# Designing a minibinder against a bacterial rubrerythrin domain

The target was a bacterial protein containing a rubrerythrin diiron-binding domain, a helical fold that typically holds a pair of iron ions.

Target sequence: MSAITIKDVLKKAIEMEEAGKIFYEYAAGITDNEDFRKIMSVLANEEVGHKHIFENMMHNVENINFSDGKNEYLQYLENYLTTKSVFDRKKFESQKYDIKNILDILDFAMDREQDSILYYMTLMTIVREEQSHLVQKIIEEERKHFIKLNKTKNLIKK

The site was a largely helical surface with aromatic, aliphatic and charged side chains. Design began from a 73-residue minibinder that approached it with two helices and their neighbouring loops.

Starting binder: MKKLSKKEEKEAVKKLLKQSIILFKENFPVAKRYARAIKYFVFENDEELIEKYVELIEKGDIKGLEELYKEVN

Modelled complex:
Amino acid sequence: MSAITIKDVLKKAIEMEEAGKIFYEYAAGITDNEDFRKIMSVLANEEVGHKHIFENMMHNVENINFSDGKNEYLQYLENYLTTKSVFDRKKFESQKYDIKNILDILDFAMDREQDSILYYMTLMTIVREEQSHLVQKIIEEERKHFIKLNKTKNLIKK
Amino acid sequence: MKKLSKKEEKEAVKKLLKQSIILFKENFPVAKRYARAIKYFVFENDEELIEKYVELIEKGDIKGLEELYKEVN
Repeated sequence: MSAITIKDVLKKAIEMEEAGKIFYEYAAGITDNEDFRKIMSVLANEEVGHKHIFENMMHNVENINFSDGKNEYLQYLENYLTTKSVFDRKKFESQKYDIKNILDILDFAMDREQDSILYYMTLMTIVREEQSHLVQKIIEEERKHFIKLNKTKNLIKK
Repeated sequence: MKKLSKKEEKEAVKKLLKQSIILFKENFPVAKRYARAIKYFVFENDEELIEKYVELIEKGDIKGLEELYKEVN
């Protein structure tokens, strides 16, 4: 059984948060709009906090193997996320200049936040209770990110 | 290797229900996508509960989800 472990899932979460930080720092750097720059910088800082939480979880987690069905879904989910440049730091760094304006940035970011929520809801159900509570808080923050991004998009649209 | 016990699986379902209700009330598009995806992944041995959960999400039945949350508690 070639198995994804809970440590593999947490490692991907750490990579996703680092990629998110890099994305939001890039977004902050490509605009003269001070309000937008401030929003992106706040989001980048919050991704750093999430990364640190997942890093601490990695040090304290038991190694848990999953059933074949769960392993297949986790592999699908990781492959899906690997195709998204926002979740792979190196791929994002090579492709980021194709993101040209604030509305494209906001659409890309909102999709990222929803994919993060999808991944972290899965993670929340496979870790121990204390860690699950931390993941739940991160999900709540990702929802707030999406709401803020959507509000920003609606304000800029014209 | 460890698996979630039936008690742990029930607690995971409670957390799923809570987050799904919030996502649905806040109009997140991912709410329906997640419900269908998780059916075959996390709760392999409680098909009836998961089928009810998926049905309620697809119908947009927030009250039904809230009542299911109370039942699981």

All structures and all shifts in binding were computed, and none was confirmed by measurement. Each mutant was built on, and compared with, the best design so far, called the template. Changes always refer to binder residues.

1. At first pass, R33Y was predicted to hurt binding. In the template, R33 on the second helix formed a salt bridge with target D115. The mutant gave no reliable pose, so its contacts could not be read, but a neutral tyrosine presumably could not replace that charge pairing. The template stayed.

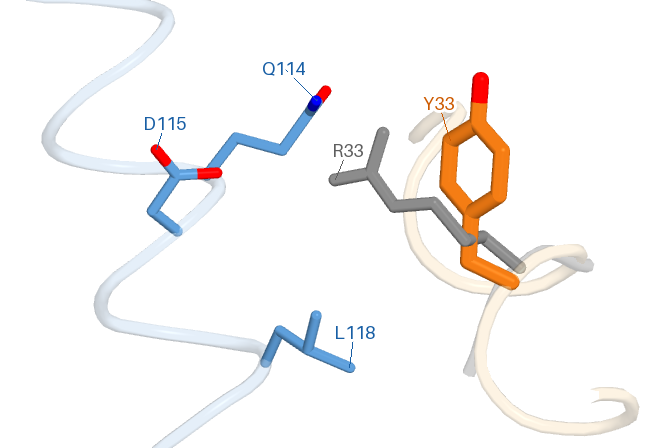
R33Y beside target Q114, D115 and L118, with the old side chain in gray, the new one in orange and target residues in blue. These views use one predicted model apiece and draw its polar contacts as dashes; the discussion ignores those that don't recur across predictions.

2. In the A37H/V42G mutant, the modelled hold on the target was stronger. A37, on the second helix, had reached only target Y73, whereas histidine also packed against Y76 and L118. Glycine at loop position 42 gave up valine's contact with target T125 and merely brushed K70. The ring plausibly filled space that alanine left empty, although neither change was tested alone. This mutant became the template.

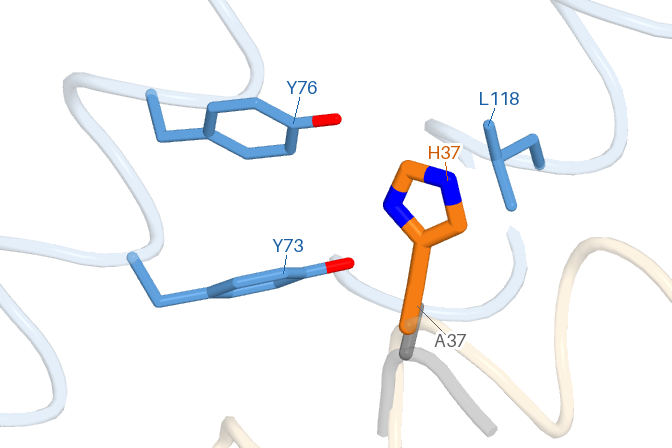
A37H with target Y73, Y76 and L118.

3. Swapped into the template, V30A impaired predicted binding. This second-helix position kept its backbone hydrogen bond and packing with target Q114 but no longer reached L118. The lost nonpolar contact probably mattered in this setting, and valine was retained.

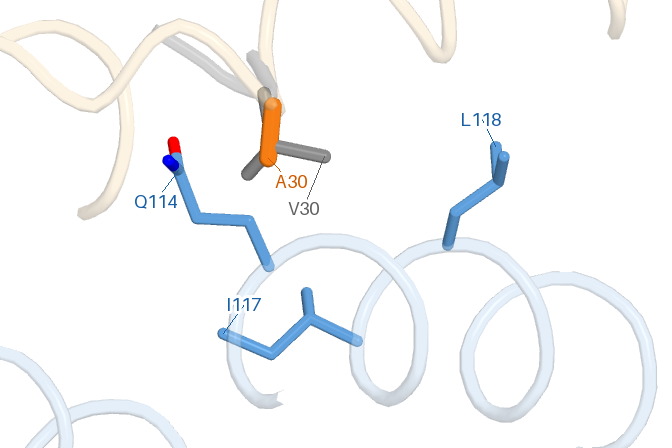
V30A with target Q114, I117 and L118.

4. L4K/F28H/F41L was predicted to help binding greatly. All three positions lay in loops. K4 hydrogen-bonded to the backbone of target T125, which leucine had only grazed, though it also came near the like-charged K70. H28 kept phenylalanine's contacts with target I117, R143 and F146 but lost I147. L41 still packed on target Y73 and T122, released L74 and I126, and used its backbone to hydrogen-bond to K70.

Elsewhere, binder P29 reached target F146, while binder R33 and Y34 gained hydrogen bonds to Q114 and the T122 backbone, respectively. Smaller side chains may have let the binder settle differently, but no single change could be credited. All were carried forward.

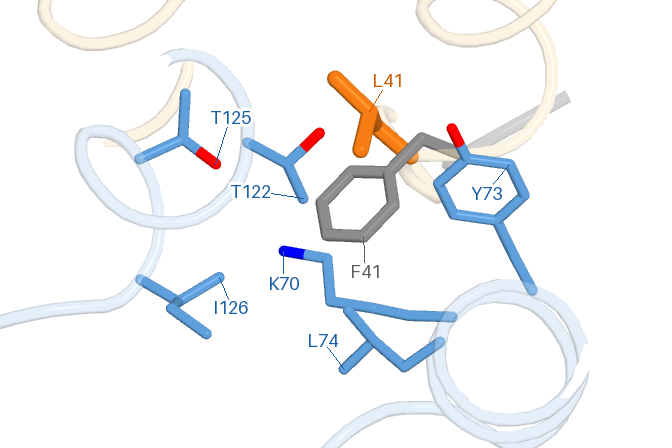
F41L with target K70, Y73, L74, T122, T125 and I126.

5. With L16F/E26D/V30H, the computed hold was far weaker. On the first helix, L16 had packed on target M121, M124 and T125, and E26 had paired with R143. Binder V30 had lain against target Q114 and L118. No dependable pose emerged, so crowding by the new rings and the shorter reach of aspartate remained only possibilities. The template was unchanged.

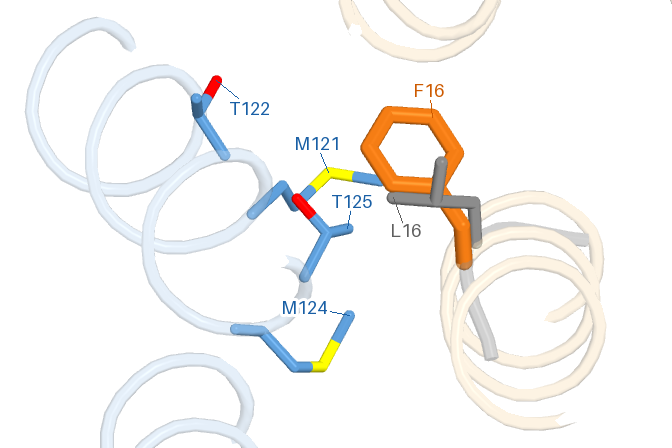
L16F with target M121, T122, M124 and T125.

6. Introduced together, K3Q/K15P/L16I severely impaired predicted binding. Position 3 made no lasting contact either way. On the first helix, P15 packed on target M124 and Q136 but lost lysine's salt bridge to E129 and hydrogen bond to S132. I16 kept target T125 while losing M121 and M124. Proline also lacks the backbone NH that a helix needs, so distortion may have added to these losses. The mutant was dropped.

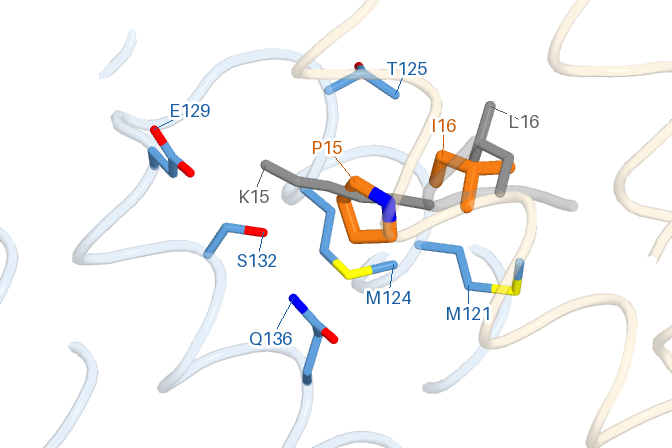
K15P and L16I with target M121, M124, T125, E129 and S132.

7. L16A/Q19A appeared to hurt binding in the model. Both original side chains had packed on target M121 and M124, with L16 also covering T125. The alanines hardly reached these residues, and binder Y34 lost its hydrogen bonds to target T122. The flexible, nonpolar methionines probably needed longer partners to cover them. The template stayed.

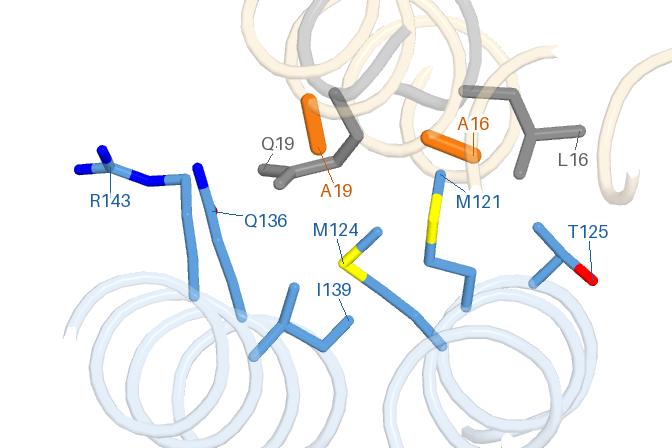
L16A and Q19A with target M121, M124, T125 and R143.

8. In the E26M mutant, the predicted hold was weaker. Methionine packed on target R143 and I147, but glutamate's salt bridge to R143 was gone. Binder Q19 gained a hydrogen bond to that arginine, apparently without making up the loss. This single change suggested that charge was worth more than nonpolar contact here, and E26 was kept.

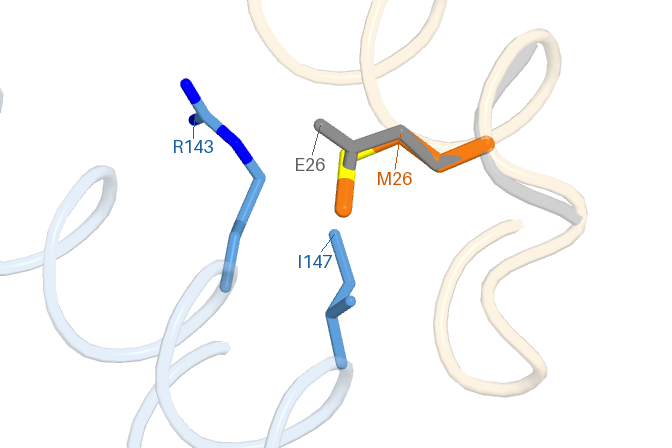
E26M with target R143 and I147.

9. Placed in the template, L23V/R36Y sharply reduced predicted binding. L23, on the first helix, had packed on target M121 and R143, whereas valine reached only R143. Position 36 had no stable contact before or after. Binder K15 also lost its hydrogen bond to target S132, and binder E11 approached the like-charged E129. Valine's β-branched shape suits helices poorly and may have contributed, but its effect was not isolated. Neither change was kept.

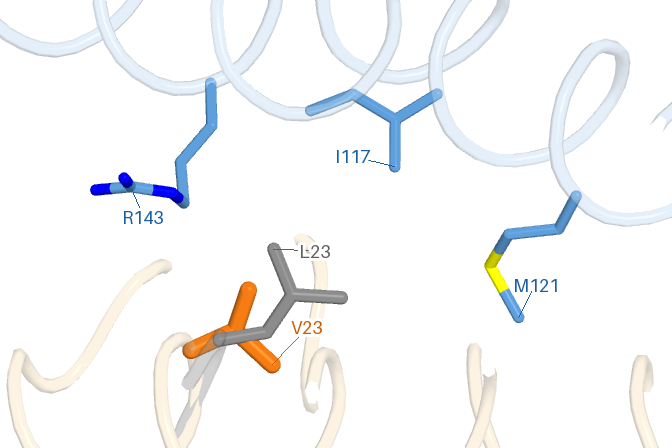
L23V with target I117, M121 and R143.

10. L23Q/N73S was predicted to help binding. Glutamine only skimmed target I117, M121 and R143, giving up leucine's packing, and the binder's terminal position 73 made no lasting contact in either form. The gains lay elsewhere: binder R33 added a salt bridge and a hydrogen bond to target D111, and the backbone of binder V30 regained an earlier hydrogen bond to Q114. A small shift in pose may have been responsible. Lost packing at 23 alone was therefore unlikely to explain the previous result. This became the template.

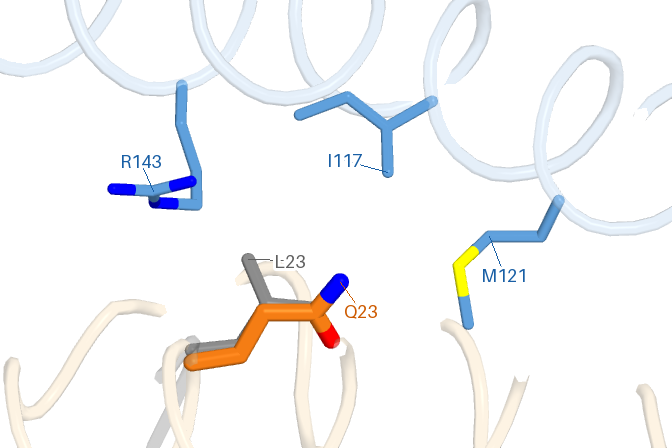
L23Q with target I117, M121 and R143.

11. In the L16F/P29Q/V30L mutant, the modelled hold was much weaker. Binder L16 had contacted target M121 and T125, P29 had contacted Q114 and F146, and V30 had contacted Q114 and I117. The mutant could not be placed with confidence. As in mutant 5, positions 16 and 30 had both grown, which hinted at limited room without showing where. The template stayed.

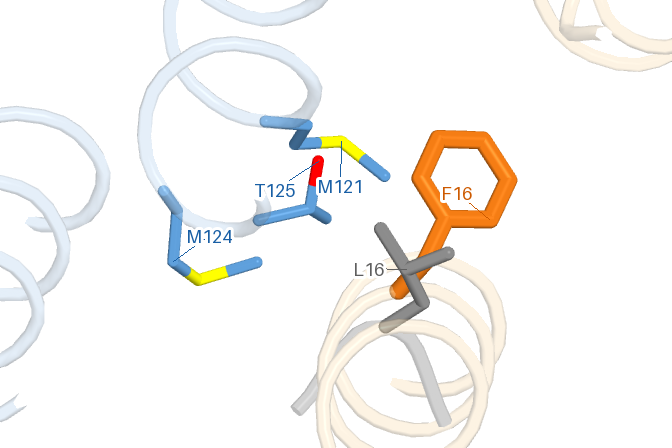
L16F with target M121, M124 and T125.

12. Swapped in, L16M/E26K/V30I greatly impaired predicted binding. Again there was no trustworthy pose. The changes at 16 and 30 kept nonpolar side chains facing target M121 and I117, while E26K replaced the acidic partner of target R143 with a positive charge. Repulsion was a reasonable suspect, although the other changes could not be cleared. None was kept.

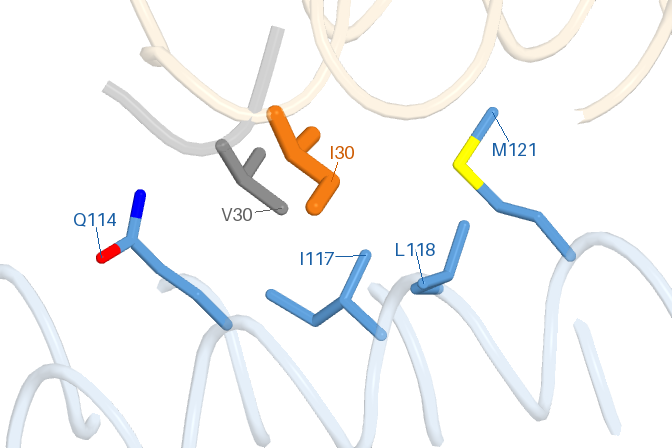
V30I with target Q114, I117, L118 and M121.

13. Q19N/H28M/R33K was predicted to hurt binding badly. N19 lost target M124 but hydrogen-bonded to Q136 and R143, and the salt bridge from binder E26 to R143 disappeared. M28 packed on target R143 and F146 as histidine had. K33 kept target D115 and L118 but lost D111 and Q114. Arginine's broad guanidinium group can engage several partners at once, so lysine may have been an incomplete substitute, though the changes were not separated. The template stayed.

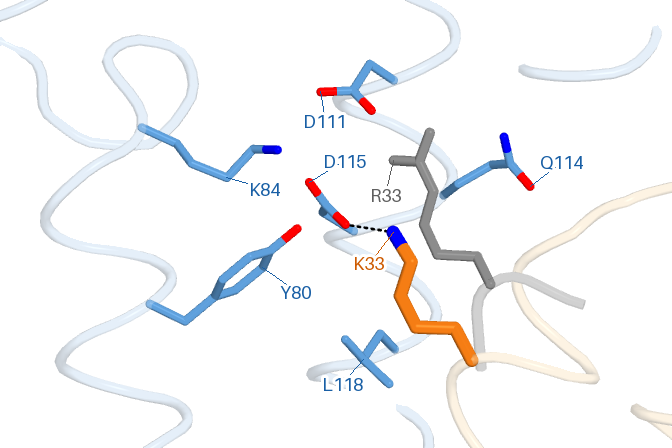
R33K with target D111, Q114, D115 and L118.

14. In the I38A mutant, the computed hold was stronger. I38, just past the second helix, had no persistent target contact, and alanine only grazed target Y73. Its neighbours gained more: the backbone of binder H37 hydrogen-bonded to target Y73, binder G42 formed a backbone-to-backbone hydrogen bond with K70, and binder E44 packed on G69. Removing bulk probably let this loop lie closer to the target. The change was carried forward.

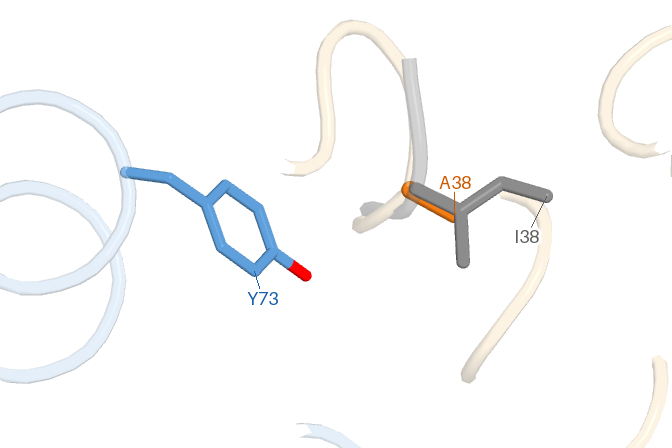
I38A with target Y73.

15. Added to the template, S5T/Y34H left predicted binding about the same. Position 5 made no lasting contact in either form. On the second helix, H34 kept tyrosine's packing on target M121 but lost L118. A smaller ring seemed adequate here but offered no clear advantage, so the template stayed.

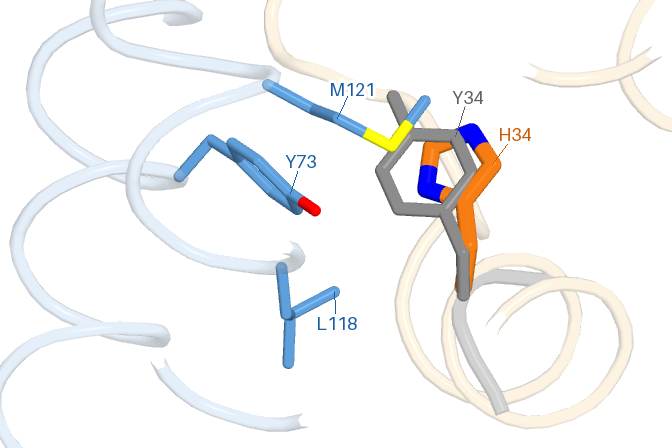
Y34H with target Y73, L118 and M121.

16. M1F/F43E/E44N seemed to hurt binding in the model. F1 gained a contact with target N65, while E43 lost phenylalanine's faint contact with K70. N44 still packed on target G69 but lacked the hydrogen bond that E44 had made to its backbone. Binder K15 and R33 also lost hydrogen bonds to target S132 and D111, respectively. These scattered losses may have outweighed the new terminal contact, and the mutant was dropped.

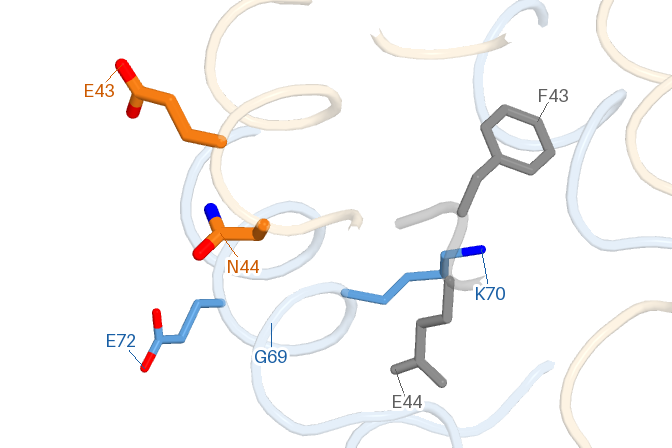
E44N and F43E with target G69, K70 and E72, with the old binder laid onto the new pose.

17. In the K4L/H37I mutant, the predicted hold was weaker. Position 4 had no stable contact in either design. I37 still packed on target Y76 and L118, but lost histidine's contact with Y80 and the hydrogen bonds to Y73 and Y76. The bond between binder G42 and target K70 also vanished. This tyrosine-rich patch seemed to prefer a ring that could both pack and hydrogen-bond. The template stayed.

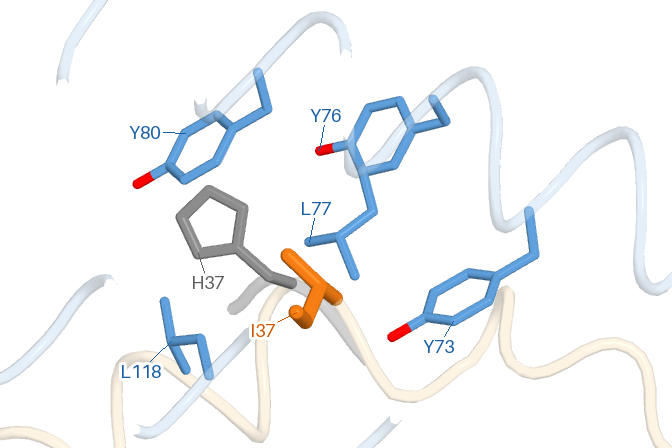
H37I with target Y73, Y76, Y80 and L118.

18. Swapped into the template, Q23L/V30A/Y34H barely altered predicted binding. L23 restored packing on target M121 and R143, A30 kept contact with Q114 and I117 without the backbone hydrogen bond, and H34 again lost L118. V30A had been costly in mutant 3, but valine no longer packed on target L118 in this template and may have had less to lose. Restored packing at 23 could also have compensated. The template was retained.

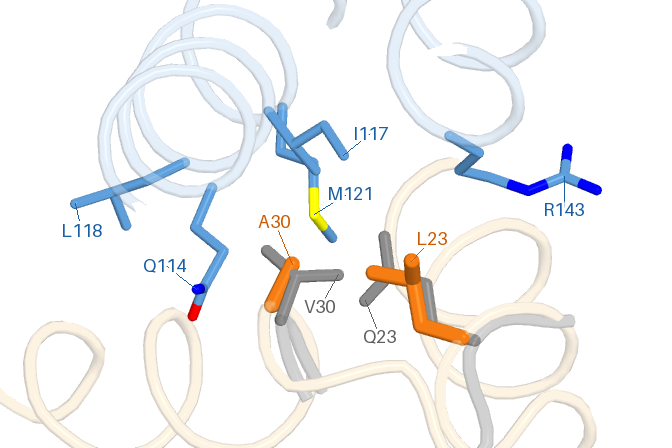
V30A and Q23L with target Q114, I117, L118, M121 and R143.

The best design overall was mutant 14, which carried L4K/L23Q/F28H/A37H/I38A/F41L/V42G/N73S. It was predicted to bind far better than the starting design, and its interface was modelled with confidence.

Final binder: MKKKSKKEEKEAVKKLLKQSIIQFKENHPVAKRYARHAKYLGFENDEELIEKYVELIEKGDIKGLEELYKEVS

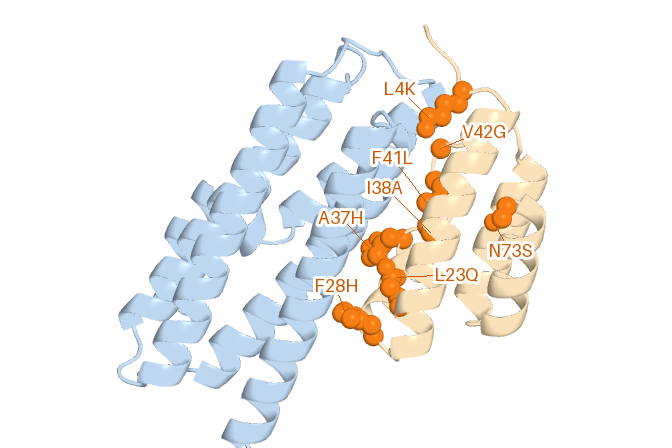
The final complex, with the target in pale blue, the binder in pale orange and side chains that differ from the start as orange spheres.

For this target, the predictions favored a nonpolar centre flanked by matched charges. Binder L16 and Q19 covered target M121 and M124, while binder P29, V30 and Y34 lay along the surface formed by Q114, I117, L118, M121 and F146. Around them, the preferred residues were arginine at 33 for target D111 and D115, glutamate at 26 for R143, and lysine at 15 for E129 and S132. Histidine at 37 suited the target's tyrosines, and a small residue at 38 suited the following loop, where binder L41, G42 and E44 hydrogen-bonded to target K70 and G69. Position 34 tolerated a smaller ring, and position 23 accepted glutamine or leucine, depending on context.

The predictions disfavored removing the charges at 26 or 33. With less certainty, because the changes came in groups, they also disfavored proline at 15, valine at 23, trimming 16 and 19, and replacing L16 while enlarging position 30.